A tyrosine stands on a helix of DivK, a bacterial response regulator involved in polar differentiation. Its ring offers a binder a flat surface to lean on, and its hydroxyl can give or accept a hydrogen bond. Here DivK is the target and the binder is a nanobody.

Target sequence: MQKVLVIEDNKDNLRLITYALERHGFEVIAADTGMKGVELAVSTHPYFIIMDINLPDIDGYEATRRIRGSKANGDIPIIAITSYAMSGDSDRIIAAGCNGYFEKPIDPLTITDKILELLDQIKGYPGTKKEQP

Starting nanobody: EVQLVESGGGLVQPGGSLTLSCAASGFTVSINDMAWYRQAPGKKRELVAYIIPRKFTEYMKSVKGRFTISRDNAKNSVYLQMNSLRAEDTAVYYCAALVFSVNRVYWGQGTLVTVSS

Computed backbone of the complex, before any changes:
Amino acid sequence: MQKVLVIEDNKDNLRLITYALERHGFEVIAADTGMKGVELAVSTHPYFIIMDINLPDIDGYEATRRIRGSKANGDIPIIAITSYAMSGDSDRIIAAGCNGYFEKPIDPLTITDKILELLDQIKGYPGTKKEQP
Amino acid sequence: EVQLVESGGGLVQPGGSLTLSCAASGFTVSINDMAWYRQAPGKKRELVAYIIPRKFTEYMKSVKGRFTISRDNAKNSVYLQMNSLRAEDTAVYYCAALVFSVNRVYWGQGTLVTVSS
Repeated sequence: MQKVLVIEDNKDNLRLITYALERHGFEVIAADTGMKGVELAVSTHPYFIIMDINLPDIDGYEATRRIRGSKANGDIPIIAITSYAMSGDSDRIIAAGCNGYFEKPIDPLTITDKILELLDQIKGYPGTKKEQP
Repeated sequence: EVQLVESGGGLVQPGGSLTLSCAASGFTVSINDMAWYRQAPGKKRELVAYIIPRKFTEYMKSVKGRFTISRDNAKNSVYLQMNSLRAEDTAVYYCAALVFSVNRVYWGQGTLVTVSS
């Protein structure tokens, strides 16, 4: 069972993302602040990270930069959640070191497929399909 | 074979109400994720409401407080009660299901709701 980290302060979004990922066979580790998320990324070495850009202490861009700057976690896929991806937001997401993004509101019927599609686009990263029945 | 059949769409005046129904066959509604989507002309299909096992329901902001999603296990059906309808609610409404046993999303054919002003 592979561990994944979800960094999200909204309780309803966290519950939904957790539900979707657990149904797909992941063990979900949750953080409700950016700093807690950075700490857990370093200590648990998750298979990938879901990163909300809007966090209560530091934003997801800063949290991403800190995770990327850690010596152990430079290659972990980070997939951002954003409220609005038009124009400059997508460039800022990629520039901060995220591997992709998807937009709010989170759709329970499609979110897992979107995550897996983004993971498949990352070179050398097989995603999580086919590891479970 | 999995099927979803929507009904209950029609023409209604602003402020009016409609109930949409989604009859499911080939899977059990109560143990899978069910949702309503809508698509207005020239717009992307958008999530309206969902109901997942263990009572979690949620709604898009613009319909919260006006729309209610529910299910009837005996009829294997999902409903969308739409109250206080507005012109911007005009759309084709689709029932959808994520069926866990096959990990696949199924769609109904859609039912048109027109709110005329």

All structures and shifts in binding described here are computed, and none has been checked by experiment. Residues are numbered sequentially along each chain, not by an antibody scheme. Each design is made from the parent, meaning the best design so far. The first parent is the starting nanobody, which cannot be placed on the target with confidence.

The first design combines P53V in CDR2 with F100D in CDR3, and it ties with the parent on predicted affinity. A rigid proline becomes a branched residue and an aromatic ring becomes an acid, yet the binder still has no reliable pose, so contacts cannot explain the tie. Neither change is kept.

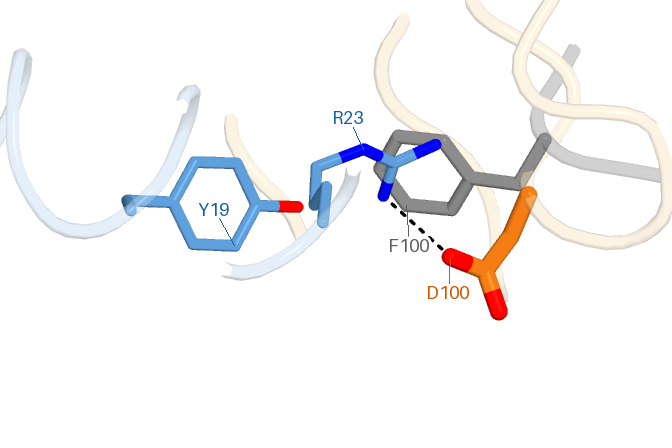
F100D is shown with the old side chain in gray, the new one in orange, and target Tyr19 and Arg23 in blue. Dashes in these pictures mark polar contacts in a single prediction; the text follows the consensus of the predictions, so the two can differ.

Carrying Y50N in CDR2 and F100W, the binder is predicted to interact more weakly than the parent does. One aromatic side chain is removed and another enlarged. With the pose still uncertain, the loss cannot be assigned to either, and both are dropped.

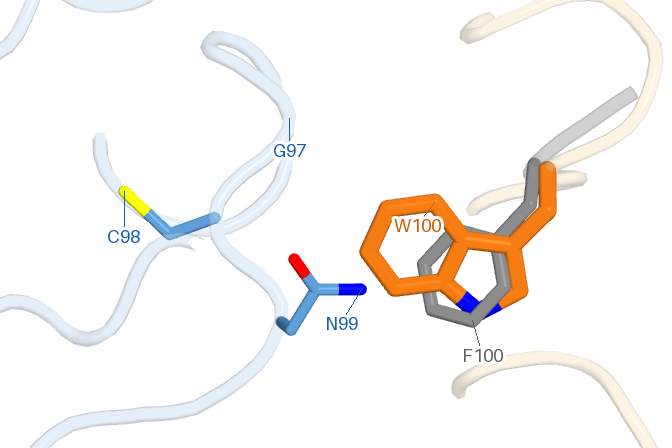
F100W is shown with target Gly97, Cys98 and Asn99, the old binder laid onto the new pose.

For D33N in CDR1, predicted affinity stays flat. Asparagine keeps the shape of aspartate without its charge, but neither version is placed well enough to show what that charge faces. The parent stays.

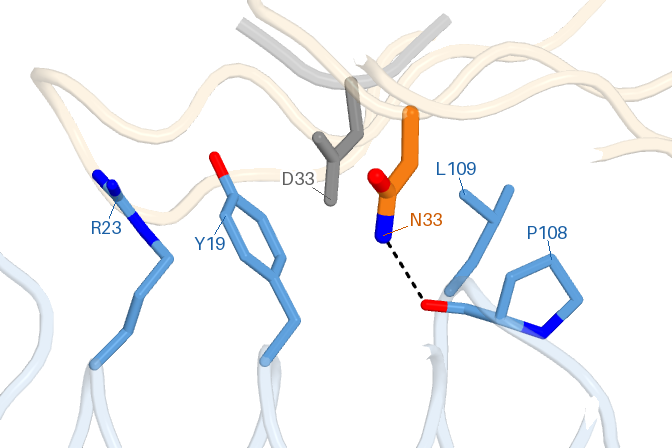
D33N is shown with target Tyr19, Arg23, Pro108 and Leu109.

With D33R instead, binding is expected to suffer. A short acid becomes a long base, so either bulk or positive charge could be responsible, and no dependable pose separates the two. The binder keeps Asp33.

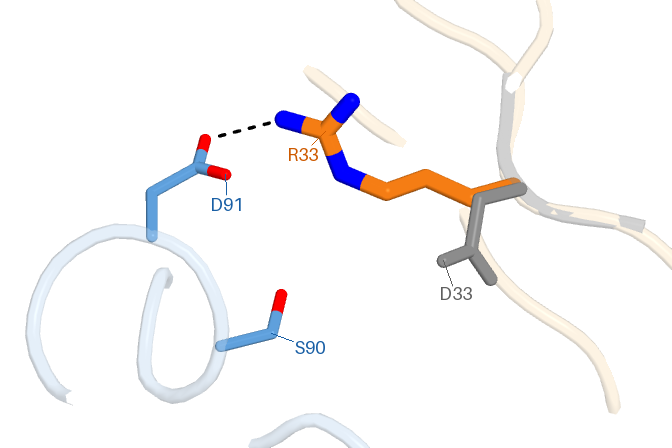
D33R is shown with target Ser90 and Asp91, the old binder laid onto the new pose.

The next change is Y50K, and what follows is a predicted impairment. Again there are no trustworthy contacts to read. Both designs that replace the binder's Tyr50 with a polar side chain have lost ground, which suggests that its ring is useful, and it stays.

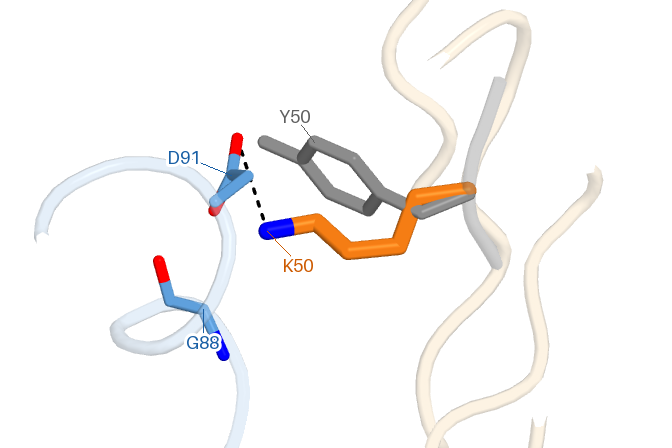
Y50K is shown with target Gly88 and Asp91, the old binder laid onto the new pose.

With M34V in CDR1, the binder is predicted to hold the target more tightly. The complex now has a defined pose, although Val34 makes no lasting contact with DivK. This position usually points into the core of a nanobody, so the shorter, branched side chain may help seat the loop that carries Asp33. This design becomes the parent.

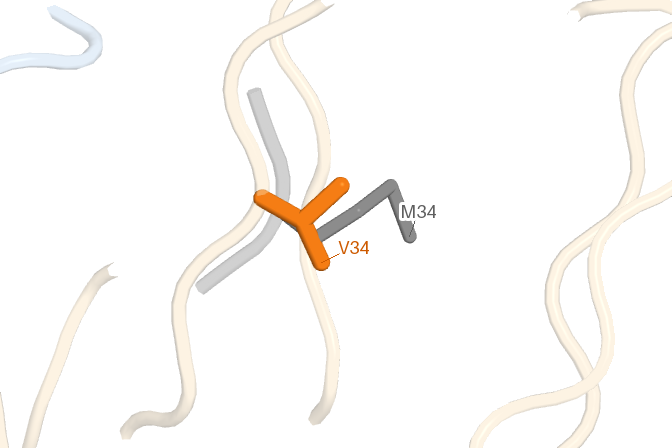
M34V is shown with no target residue close enough to draw.

Against the new parent, V105I in CDR3 ties on computed affinity. Valine and isoleucine both rest against target Leu109. The hydrophobic contact already exists, and one more carbon seems to add little, so Val105 is retained.

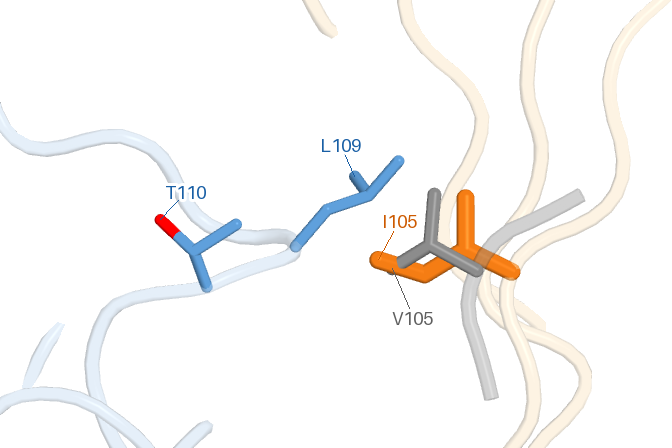
V105I is shown with target Leu109 and Thr110.

Carrying D33L and F100W, the binder forms a modelled interaction about as strong as the parent's. In the parent, Asp33 lies against target Tyr19, hydrogen-bonds to it and forms a salt bridge with target Arg23, which the binder's Phe100 also touches. In the variant the pose shifts: Leu33 meets target Leu16, while Trp100 spreads over target Arg15, Leu16 and Tyr19.

Other contacts are traded too. Target Tyr19 loses the binder's Ile52 and Pro53 but gains Leu98, and target Leu109 exchanges the binder's Ala35 for Trp107. New packing plausibly offsets the lost polar bonds, and the parent stands.

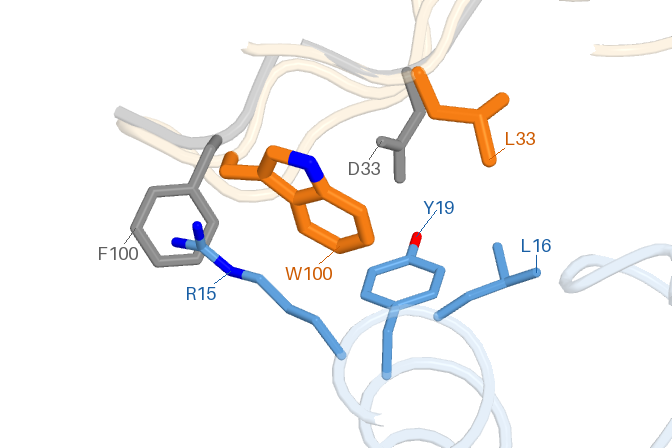
D33L and F100W are shown with target Arg15, Leu16 and Tyr19, the old binder laid onto the new pose.

For E58V in CDR2, the affinity prediction is level. The binder's Glu58 sits near target Asp12, an unfavorable pairing of negative charges, whereas Val58 leans on target Leu16 in a shifted pose. The binder's Tyr50 moves from target Leu16 to Leu109 and its Leu98 reaches target Arg23, but its Asp33 loses the salt bridge and its Ala35 leaves Leu109. These losses may cancel the relief from repulsion. The change is not kept.

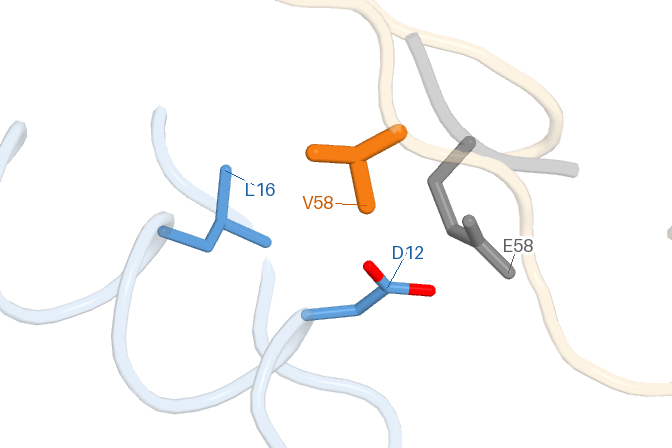
E58V is shown with target Asp12 and Leu16.

If A96Y and F100Q are made together in CDR3, binding is expected to be severely compromised. The parent's Ala96 only grazes target Leu109 and its Phe100 lies on target Arg23, while the variant has no credible pose at all. Tyrosine may not fit where alanine sits, or glutamine may be a poor substitute for the ring. The design does not separate these possibilities and is discarded.

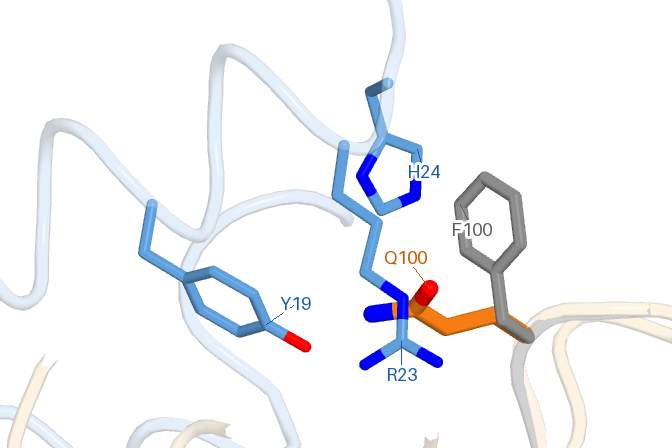
F100Q is shown with target Tyr19, Arg23 and His24, the variant laid onto the parent's pose.

The binder is next changed by F100L alone, with no net effect on predicted binding. Leucine contacts target Arg23 as phenylalanine does. Arginine has a hydrocarbon stem beneath its charged tip, and an aromatic ring is apparently not required to pack against this residue. The parent is unchanged.

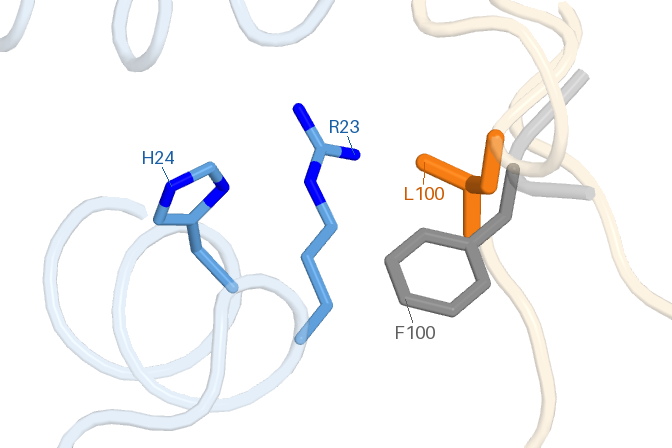
F100L is shown with target Arg23 and His24.

With E58N, the modelled binder grips the target more tightly. Where glutamate brings a like charge close to target Asp12, the shorter, neutral asparagine settles against it. Valine also removes the charge but only ties, so the gain probably comes from ending the repulsion with a polar side chain that leaves the other contacts in place. E58N joins M34V in the parent.

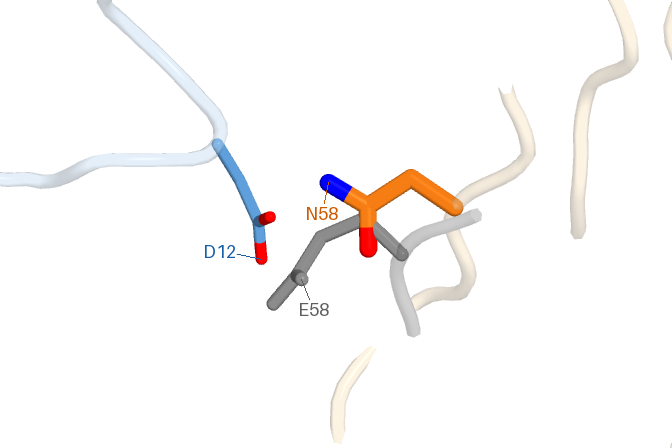
E58N is shown with target Asp12.

Against this parent, I52Q in CDR2 loses on predicted affinity. Glutamine still touches target Tyr19, as isoleucine does, but the binder's Asp33 loses both its hydrogen bond and its packing with that tyrosine. The branched, nonpolar Ile52 may hold the ring where Asp33 can reach it, and it is retained.

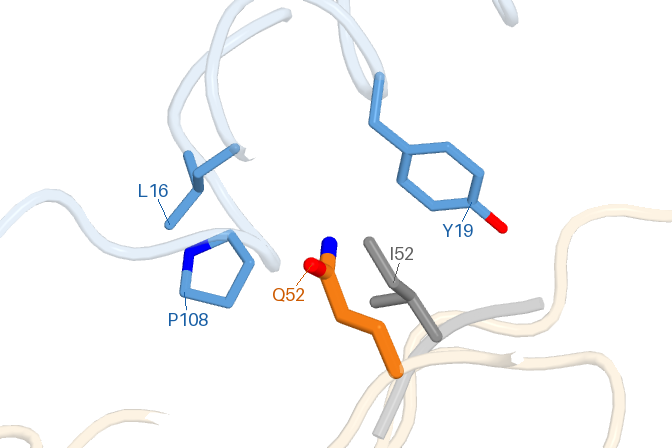
I52Q is shown with target Leu16, Tyr19 and Pro108.

Carrying K55D in CDR2, the binder forms a stronger computed interaction than the parent. Neither lysine nor aspartate is in steady contact with the target, so contacts do not explain the gain. Longer-range attraction to the target's arginines or an effect on loop shape is possible. K55D is carried forward.

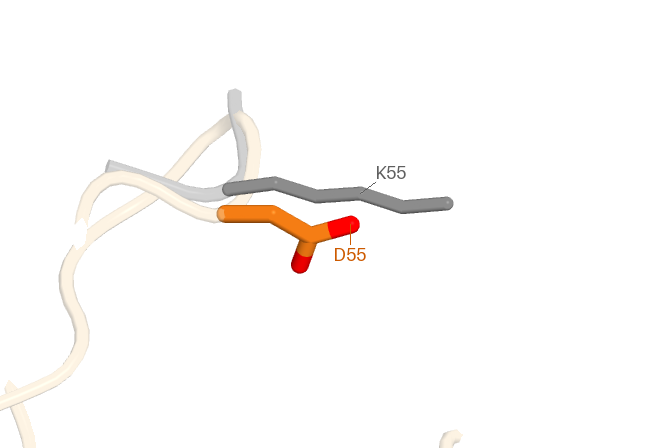
K55D is shown with no target residue near enough to draw.

For N58K, predicted affinity falls sharply. The binder gives up the contact between its Asn58 and target Asp12, and lysine hydrogen-bonds to target Asn13 instead. A positive charge near an aspartate looks attractive on paper, but no salt bridge appears, perhaps because lysine is too long for this spot. Asn58 stays.

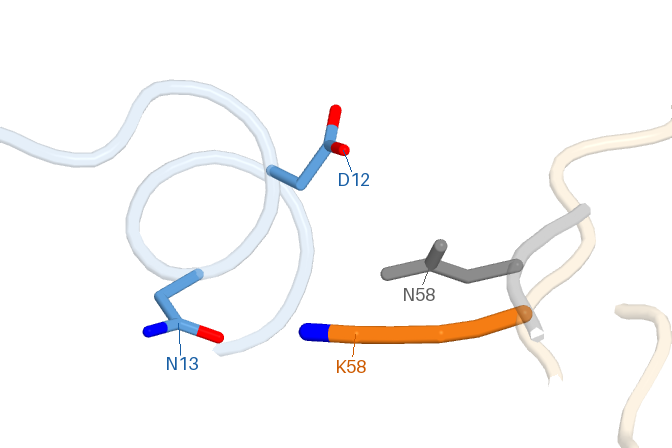
N58K is shown with target Asp12 and Asn13.

If P53G and F100L are made together, binding is expected to improve. Pro53 rests against target Tyr19, whereas Gly53 hydrogen-bonds to it through the backbone, and Leu100 preserves the contact with target Arg23. Elsewhere, the binder's Leu47 gains target Pro108 and its Tyr50 lets go of target Leu16.

Because F100L alone is neutral in an earlier parent, glycine is the likelier source of the gain, perhaps by freeing the backbone to approach the tyrosine. P53G is not tested alone, however, and both changes enter the parent.

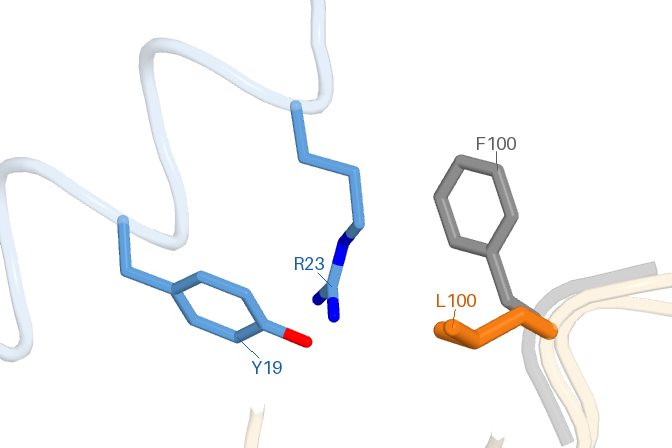
F100L is shown with target Tyr19 and Arg23.

The binder is then changed by D33M and, in CDR3, A97M, and what follows is a large predicted impairment. The bonds from Asp33 to target Tyr19 and Arg23 disappear, and Met33 lies against target Leu16 and Pro108 in a different pose. Ala97 just brushes target Leu109, while Met97 finds no steady partner. Losing the polar bonds may matter, but the earlier design with Leu33 and Trp100 ties without them, so bulk at position 97 could also be responsible. Neither change is kept.

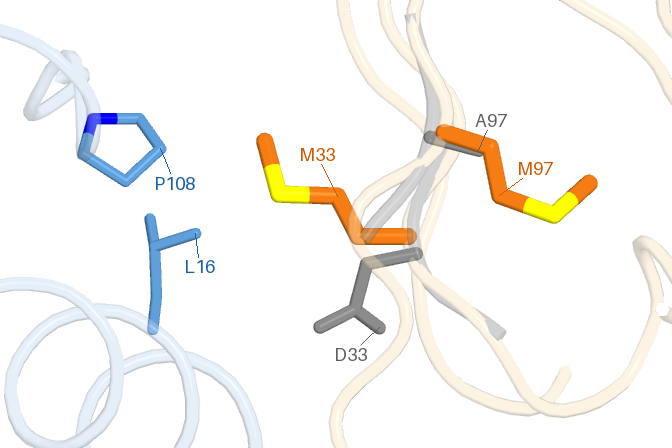
D33M and A97M are shown with target Leu16 and Pro108, the old binder laid onto the new pose.

The best design overall carries M34V, P53G, K55D, E58N and F100L. It is predicted to bind far better than the starting nanobody, and its interface is modelled with confidence.

Final sequence: EVQLVESGGGLVQPGGSLTLSCAASGFTVSINDVAWYRQAPGKKRELVAYIIGRDFTNYMKSVKGRFTISRDNAKNSVYLQMNSLRAEDTAVYYCAALVLSVNRVYWGQGTLVTVSS

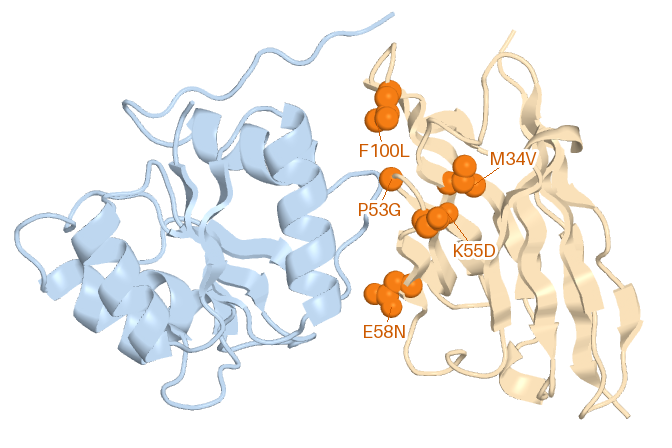
The whole final complex is shown with the target in pale blue, the binder in pale orange and the side chains that differ from the start as orange spheres.

The predictions favor a binder that surrounds target Tyr19 with both packing and hydrogen bonds. On the binder, that means a branched hydrophobic residue at 52, a glycine backbone at 53, and a short acid at 33 that also pairs with target Arg23. Either leucine or phenylalanine at binder position 100 covers that arginine. Beside target Asp12, a small neutral amide at binder position 58 does best, while the binder's Lys64 supplies a salt bridge and its Phe56 lies across target Asp12, Arg15 and Leu16.

The target's neighboring loop is met mainly by nonpolar and aromatic side chains. Target Leu109 is enclosed by the binder's Ala35, Tyr37, Leu98 and Val105, with Tyr37 also hydrogen-bonding to target Asp107, and target Pro108 is covered by the binder's Leu47 and Tyr50. Away from direct contact, the predictions prefer valine at 34 and aspartate at 55.

They disfavor glutamate or lysine at 58, glutamine at 52, lysine at 50 and arginine at 33. Large replacements for the binder's Ala96 and Ala97 also call for caution, although each is seen only alongside another change.